Student: How can a small helical binder hold on to a site where oily side chains lie among charges and exposed backbone? The target is a bacterial SnoaL-like domain-containing protein.

Target sequence: MEWQDLEAIKRLKYKYQRCLDTKQWDDLRECFTEDAKAAYSGGKFSFESRDAIMQFLQGAMGADTFHSCHAVSQPEIDLVDERTARGRWCLQDTVIDTGFDMMIHGAAFYEDEYRKGDDGVWRISKTGYVRTYEQMFPRKSIEGMTITESRWKK

Starting binder: FGKYNADEAASIFVAMSMGRNLSEKNGVDFKKVKKVLEKNADKIAGFDAEEIRKFVKEVVAEVKQ

Predicted structure:
Amino acid sequence: MEWQDLEAIKRLKYKYQRCLDTKQWDDLRECFTEDAKAAYSGGKFSFESRDAIMQFLQGAMGADTFHSCHAVSQPEIDLVDERTARGRWCLQDTVIDTGFDMMIHGAAFYEDEYRKGDDGVWRISKTGYVRTYEQMFPRKSIEGMTITESRWKK
Amino acid sequence: FGKYNADEAASIFVAMSMGRNLSEKNGVDFKKVKKVLEKNADKIAGFDAEEIRKFVKEVVAEVKQ
Repeated sequence: MEWQDLEAIKRLKYKYQRCLDTKQWDDLRECFTEDAKAAYSGGKFSFESRDAIMQFLQGAMGADTFHSCHAVSQPEIDLVDERTARGRWCLQDTVIDTGFDMMIHGAAFYEDEYRKGDDGVWRISKTGYVRTYEQMFPRKSIEGMTITESRWKK
Repeated sequence: FGKYNADEAASIFVAMSMGRNLSEKNGVDFKKVKKVLEKNADKIAGFDAEEIRKFVKEVVAEVKQ
């Protein structure tokens, strides 16, 4: 019983990260409840609805020069009740934007809440992370660093 | 970027990313937008998400003229 819900929540979180990194916006939108809340960068970028979250993510991460990989691990998932859960995740991410020659490499911990809808589907009702560190640097400062392949374009 | 703390650097990074995205959508030269955003980095560093979005939209519109 509990095992199936834990597995579904893990798949939800993986789907969220994959859709984000592959710019699958329609599928990403379906990962959230309509009233979802997000608090990125310790609350500096906070949103109170799925629409607001999606507007931000598509705006900030939608350009074809933007490349990312958000790898999550070490889940601690607690079922609060039959339709509510919380999750903590380690994040390690790499973000590259060739349009302004910057790279981020960092780590964070997510604090998520999940809700199971009337349709039996778990969705993110709250997400947010606080970084443990962030390294931001211009890519041109590294001799020989070149993107040799991009899913979208160079 | 080196002179900014993490929250400030994040605001500037997001402004650049939004600026690149919006420039492409409006057929505007991002190099011009980027220069304006760079000149205003100290101001942008203190912005929240809505302030960034508004400011970037204004900059792109001004460059488009």

Tutor: It has to cover the oily surface without stranding polar groups away from water. Everything said here about structure and binding comes from computed predictions, not measurements. Each trial mutates the binder and is compared with the parent, the best design so far.

Student: What happens with A to N at position 9 and M to Y at position 18, both in helix 1?

Tutor: Computed binding goes down. N9 still touches target M136, but Y18 keeps only target G59 and A60, losing methionine's contact with F56. Binder S17 also leaves target F100. A rigid ring may fit less well than a flexible chain, though either mutation could be responsible.

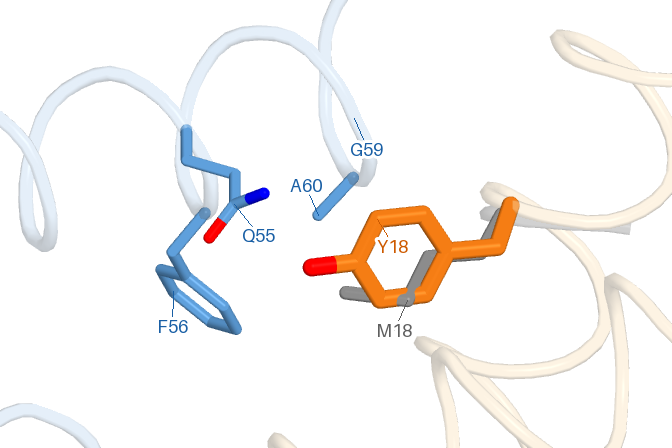
M to Y at position 18 with target Q55, F56, G59 and A60; the old side chain is gray, the new one orange and the target blue. These views use one predicted model apiece and draw its polar contacts as dashes; a bond that most other predictions lack is treated as absent in the text.

Student: And E to Q at position 24, further along that helix?

Tutor: Computed binding goes up sharply. The glutamate sits close to target D64, negative against negative. Glutamine, similar in size but neutral, rests against D64 and hydrogen-bonds to its backbone, probably turning repulsion into attraction. This becomes the parent.

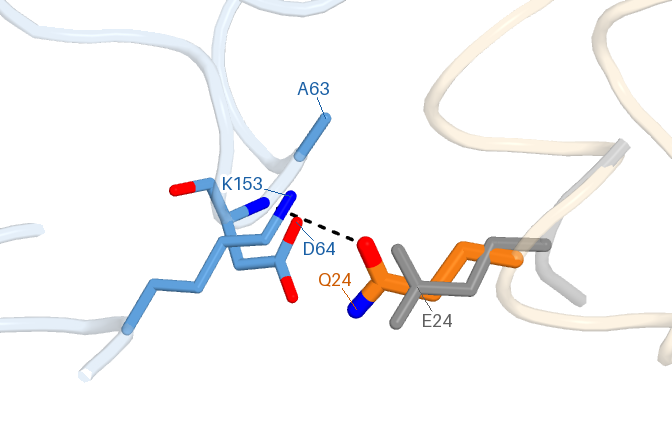
E to Q at position 24, with target A63, D64 and K153.

Student: What about D to Q at position 7 with S to W at position 17?

Tutor: Computed binding goes far down, and no reliable bound arrangement emerges. In the parent, D7 lies against target K44, and S17 against target A60 and F100. Tryptophan may be too bulky for the serine's space, but the mutations aren't separated.

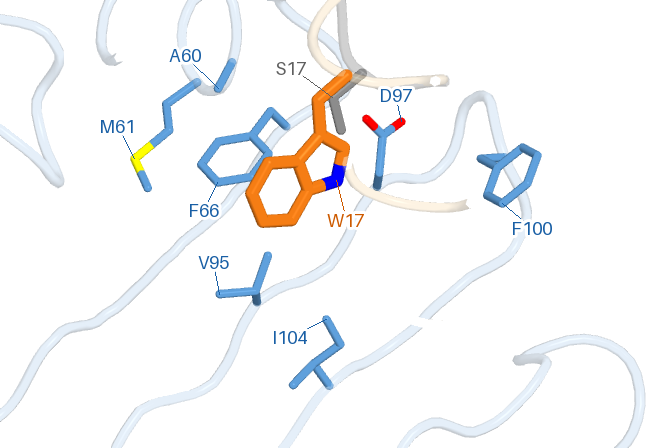
S to W at position 17, with target A60, M61, F66, V95, D97, F100 and I104.

Student: Suppose we take A to F at position 10 and, in helix 3, R to H at position 53?

Tutor: That sends computed binding down steeply. F10 touches target F45, as the alanine does, while H53 hardly reaches target Q55, which the arginine lies against. New contacts form with target S41, K44 and F45, but binder Q24 loses target D64. The larger ring may shift the helix.

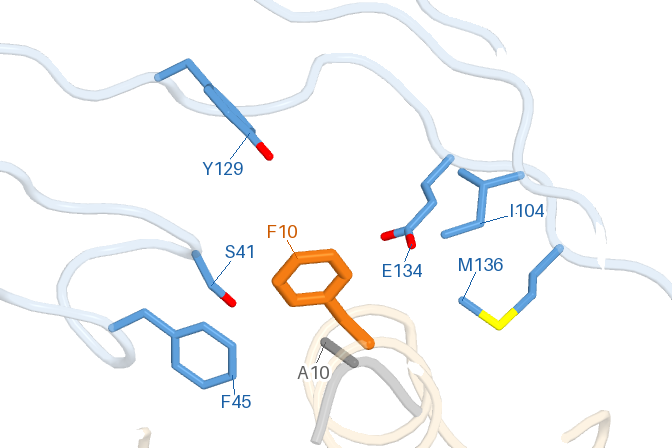
A to F at position 10, with target S41, F45, I104, Y129, E134 and M136.

Student: How about F to V at position 13 with I to M at position 52?

Tutor: Computed binding goes a long way down, leaving the binder's placement uncertain. F13 nestles among target V95, F100, M102, I104 and M136, whereas I52 only grazes target F45. Valine is probably too small for that hydrophobic patch, although M52 may contribute.

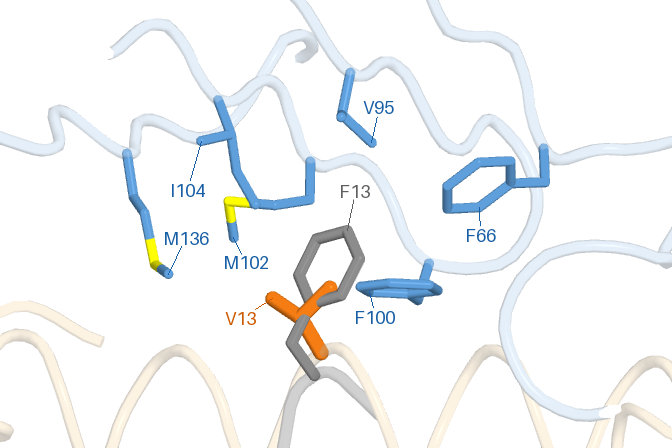
F to V at position 13, with target F66, V95, F100, M102, I104 and M136.

Student: And F to R at position 13 with G to L at position 46?

Tutor: Down goes computed binding. R13 keeps target M102, I104 and M136 and forms a salt bridge with E134, but gives up V95 and F100. Binder position 46 has no stable contact either way. The charge pair seems not to repay the lost packing, though the leucine could matter too.

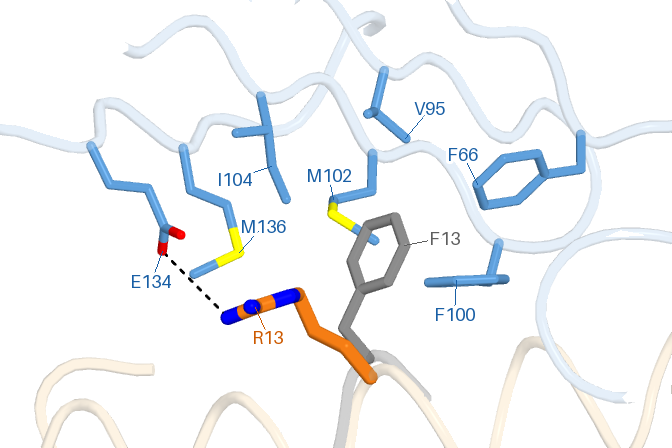
F to R at position 13, with target F66, V95, F100, M102, I104, E134 and M136.

Student: What of D to S at position 7 with F to K at position 13?

Tutor: Computed binding goes down heavily. S7 hydrogen-bonds to target K44 and K13 pairs with target E134, but of phenylalanine's partners only I104 and M136 remain. Again, added polar contacts apparently cannot replace the ring's coverage.

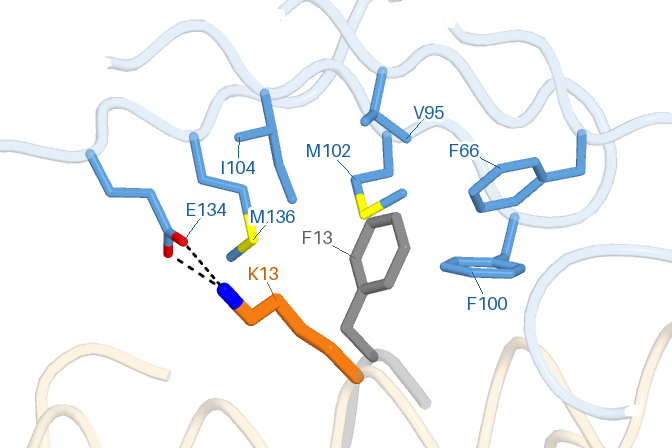
F to K at position 13, with target F66, V95, F100, M102, I104, E134 and M136.

Student: What does R to V at position 20, in helix 1, do?

Tutor: It takes computed binding far down. R20 lies against target A63 and T65 and forms a salt bridge with D64, although target K153's like charge is nearby. With valine, the binder settles differently and V20 meets target K44. In this parent, arginine may help fix the orientation.

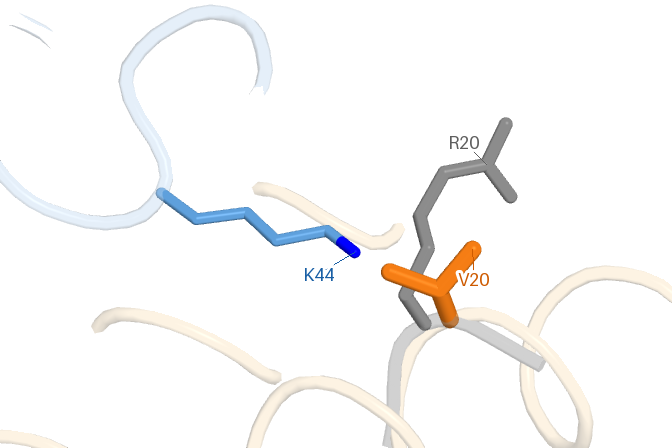
R to V at position 20 with target K44, the old binder laid onto the new pose.

Student: And R to V at position 20 together with V to I at position 59?

Tutor: Computed binding again goes down greatly, now without any trustworthy placement. Binder V59 has no lasting target contact in the parent, and isoleucine there evidently doesn't offset the change at position 20.

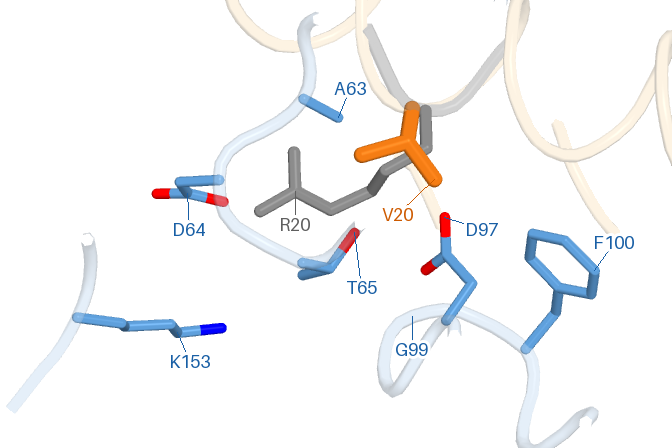
R to V at position 20, the variant laid onto the parent's pose, with target A63, D64, T65, D97, G99, F100 and K153.

Student: What about N to T at position 5, in the opening loop, and L to E at position 22, in helix 1?

Tutor: Computed binding goes up, and both join the parent. Neither position touches the target steadily, before or after, though binder S17 gains target F66. The contacts don't really explain the gain or assign it to either mutation.

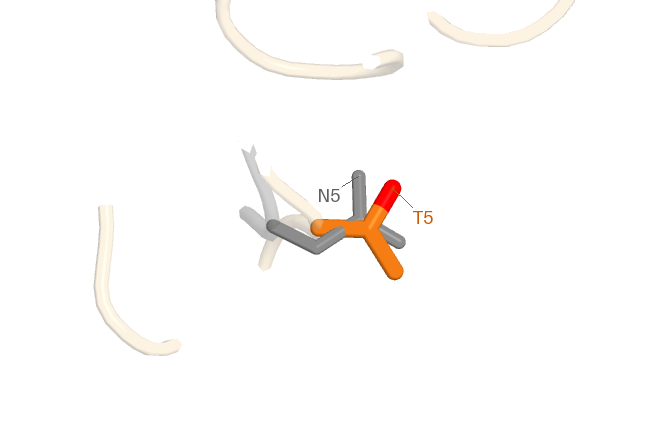
N to T at position 5, with no target residue close enough to draw.

Student: How does M to K at position 18 fare with Q to R at position 24?

Tutor: Computed binding goes down drastically, with no dependable complex predicted. The parent's M18 covers target F56 and A60, and its Q24 bonds to target D64's backbone. Arginine might seem a good partner for D64, but lysine would put a charge against oily surface. Their separate effects are unknown.

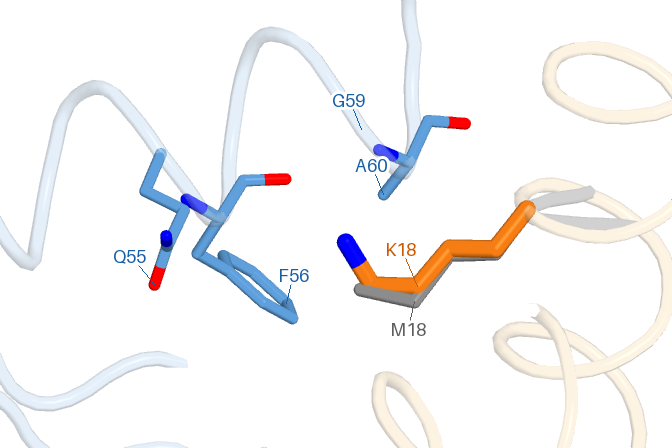
M to K at position 18, the variant laid onto the parent's pose, with target Q55, F56, G59 and A60.

Student: And F to N at position 30, in helix 2?

Tutor: This alone sends computed binding far down, and the bound position becomes unclear. F30 rests on target G99 and F100. Small, polar asparagine presumably cannot replace that aromatic packing, and may also weaken the binder's fold.

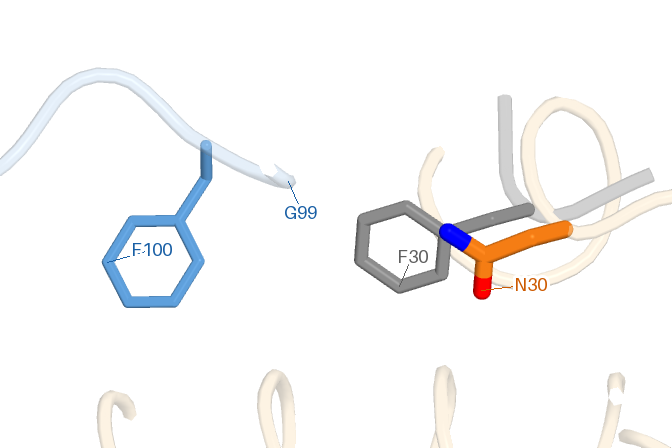
F to N at position 30, with target G99 and F100.

Student: What follows from D to E at position 7 with Q to M at position 24?

Tutor: Computed binding goes down by a wide margin. E7 only brushes target K44. M24 touches target A63 and D64 but cannot donate glutamine's hydrogen bond. Binder S17 also loses target F66, F100 and its bond to A60's backbone. Removing repulsion at position 24 may not suffice, though E7 could share the blame.

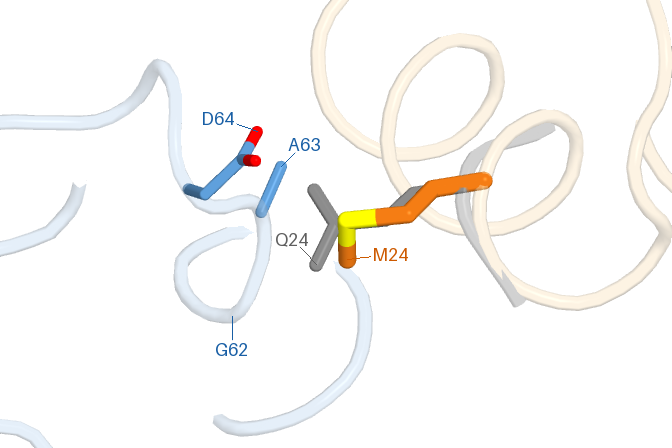
Q to M at position 24, with target G62, A63 and D64.

Student: What about A to T at position 49, in helix 3?

Tutor: Computed binding goes down a great deal. T49 keeps alanine's contacts with target F47 and F56 and adds F45. However, binder V14 loses target F56, and binder S17 loses target F66 and its bond to A60's backbone. The branched side chain probably nudges helix 1 out of place.

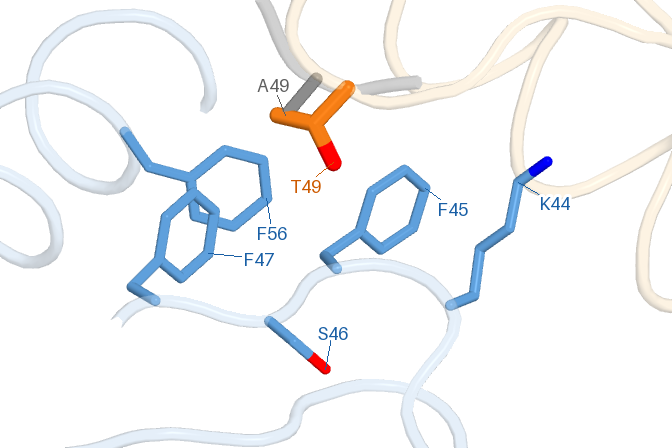
A to T at position 49, with target K44, F45, S46, F47 and F56.

Student: And S to A at position 11, in helix 1?

Tutor: Computed binding holds about level, so the parent stays. Serine's hydrogen bond to target K44 disappears, and alanine just skims target K44 and F45. That bond seems to add little, perhaps because water competes for it.

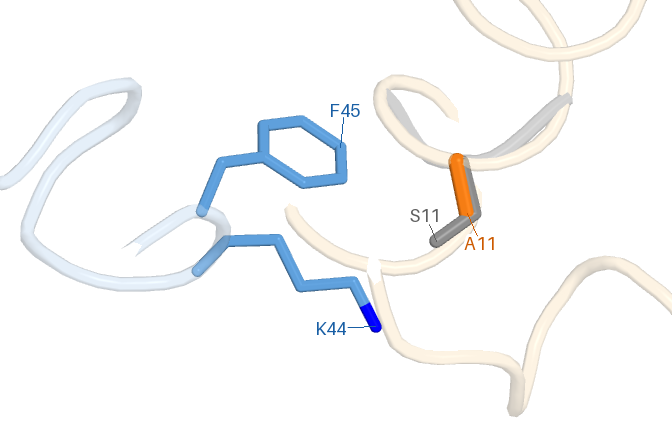
S to A at position 11, with target K44 and F45.

Student: What happens with F to M at position 1 and R to V at position 20?

Tutor: Computed binding goes up, making this the parent. M1 gives up phenylalanine's contacts with target M102 and M136. V20 loses the salt bridge to target D64 but keeps A63 and T65 and adds G99 and F100. Binder Q24 gains another hydrogen bond to D64, and binder R53 one to target Q55. Valine's effect evidently depends on context: unlike before, M1, T5 and E22 accompany it, and the contacts don't reveal which matters.

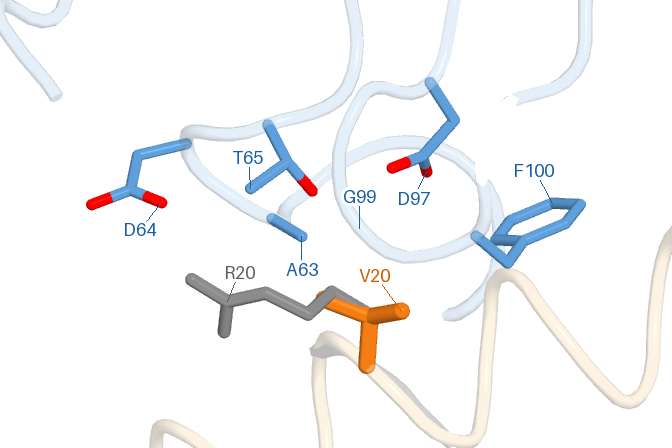
R to V at position 20, with target A63, D64, T65, D97, G99 and F100.

Student: Which design is best overall?

Tutor: That one, carrying M1, T5, V20, E22 and Q24. Its interface is confidently modelled, and its computed binding is far above the start's.

Final binder: MGKYTADEAASIFVAMSMGVNESQKNGVDFKKVKKVLEKNADKIAGFDAEEIRKFVKEVVAEVKQ

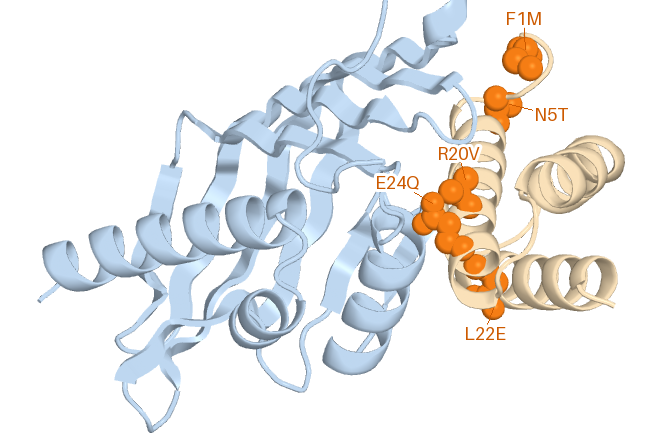
The final complex, with the target pale blue, the binder pale orange and side chains that differ from the start as orange spheres.

Student: So what does this target want from a binder?

Tutor: The predictions favor aromatic rings at binder positions 13 and 30, on the hydrophobic surface around target F100, with V14 and M18 covering target F56. They favor small side chains at binder position 49 and, less certainly, 10 and 17. Along the target's polar stretch, binder N21 bonds to the backbone of Q58 and G59, and neutral, hydrogen-bonding Q24 suits D64. Binder position 11 tolerates alanine, while valine at 20 is favored only alongside other changes. They argue against a negative charge facing target D64, charges replacing hydrophobic packing, and extra bulk where the fit is already close.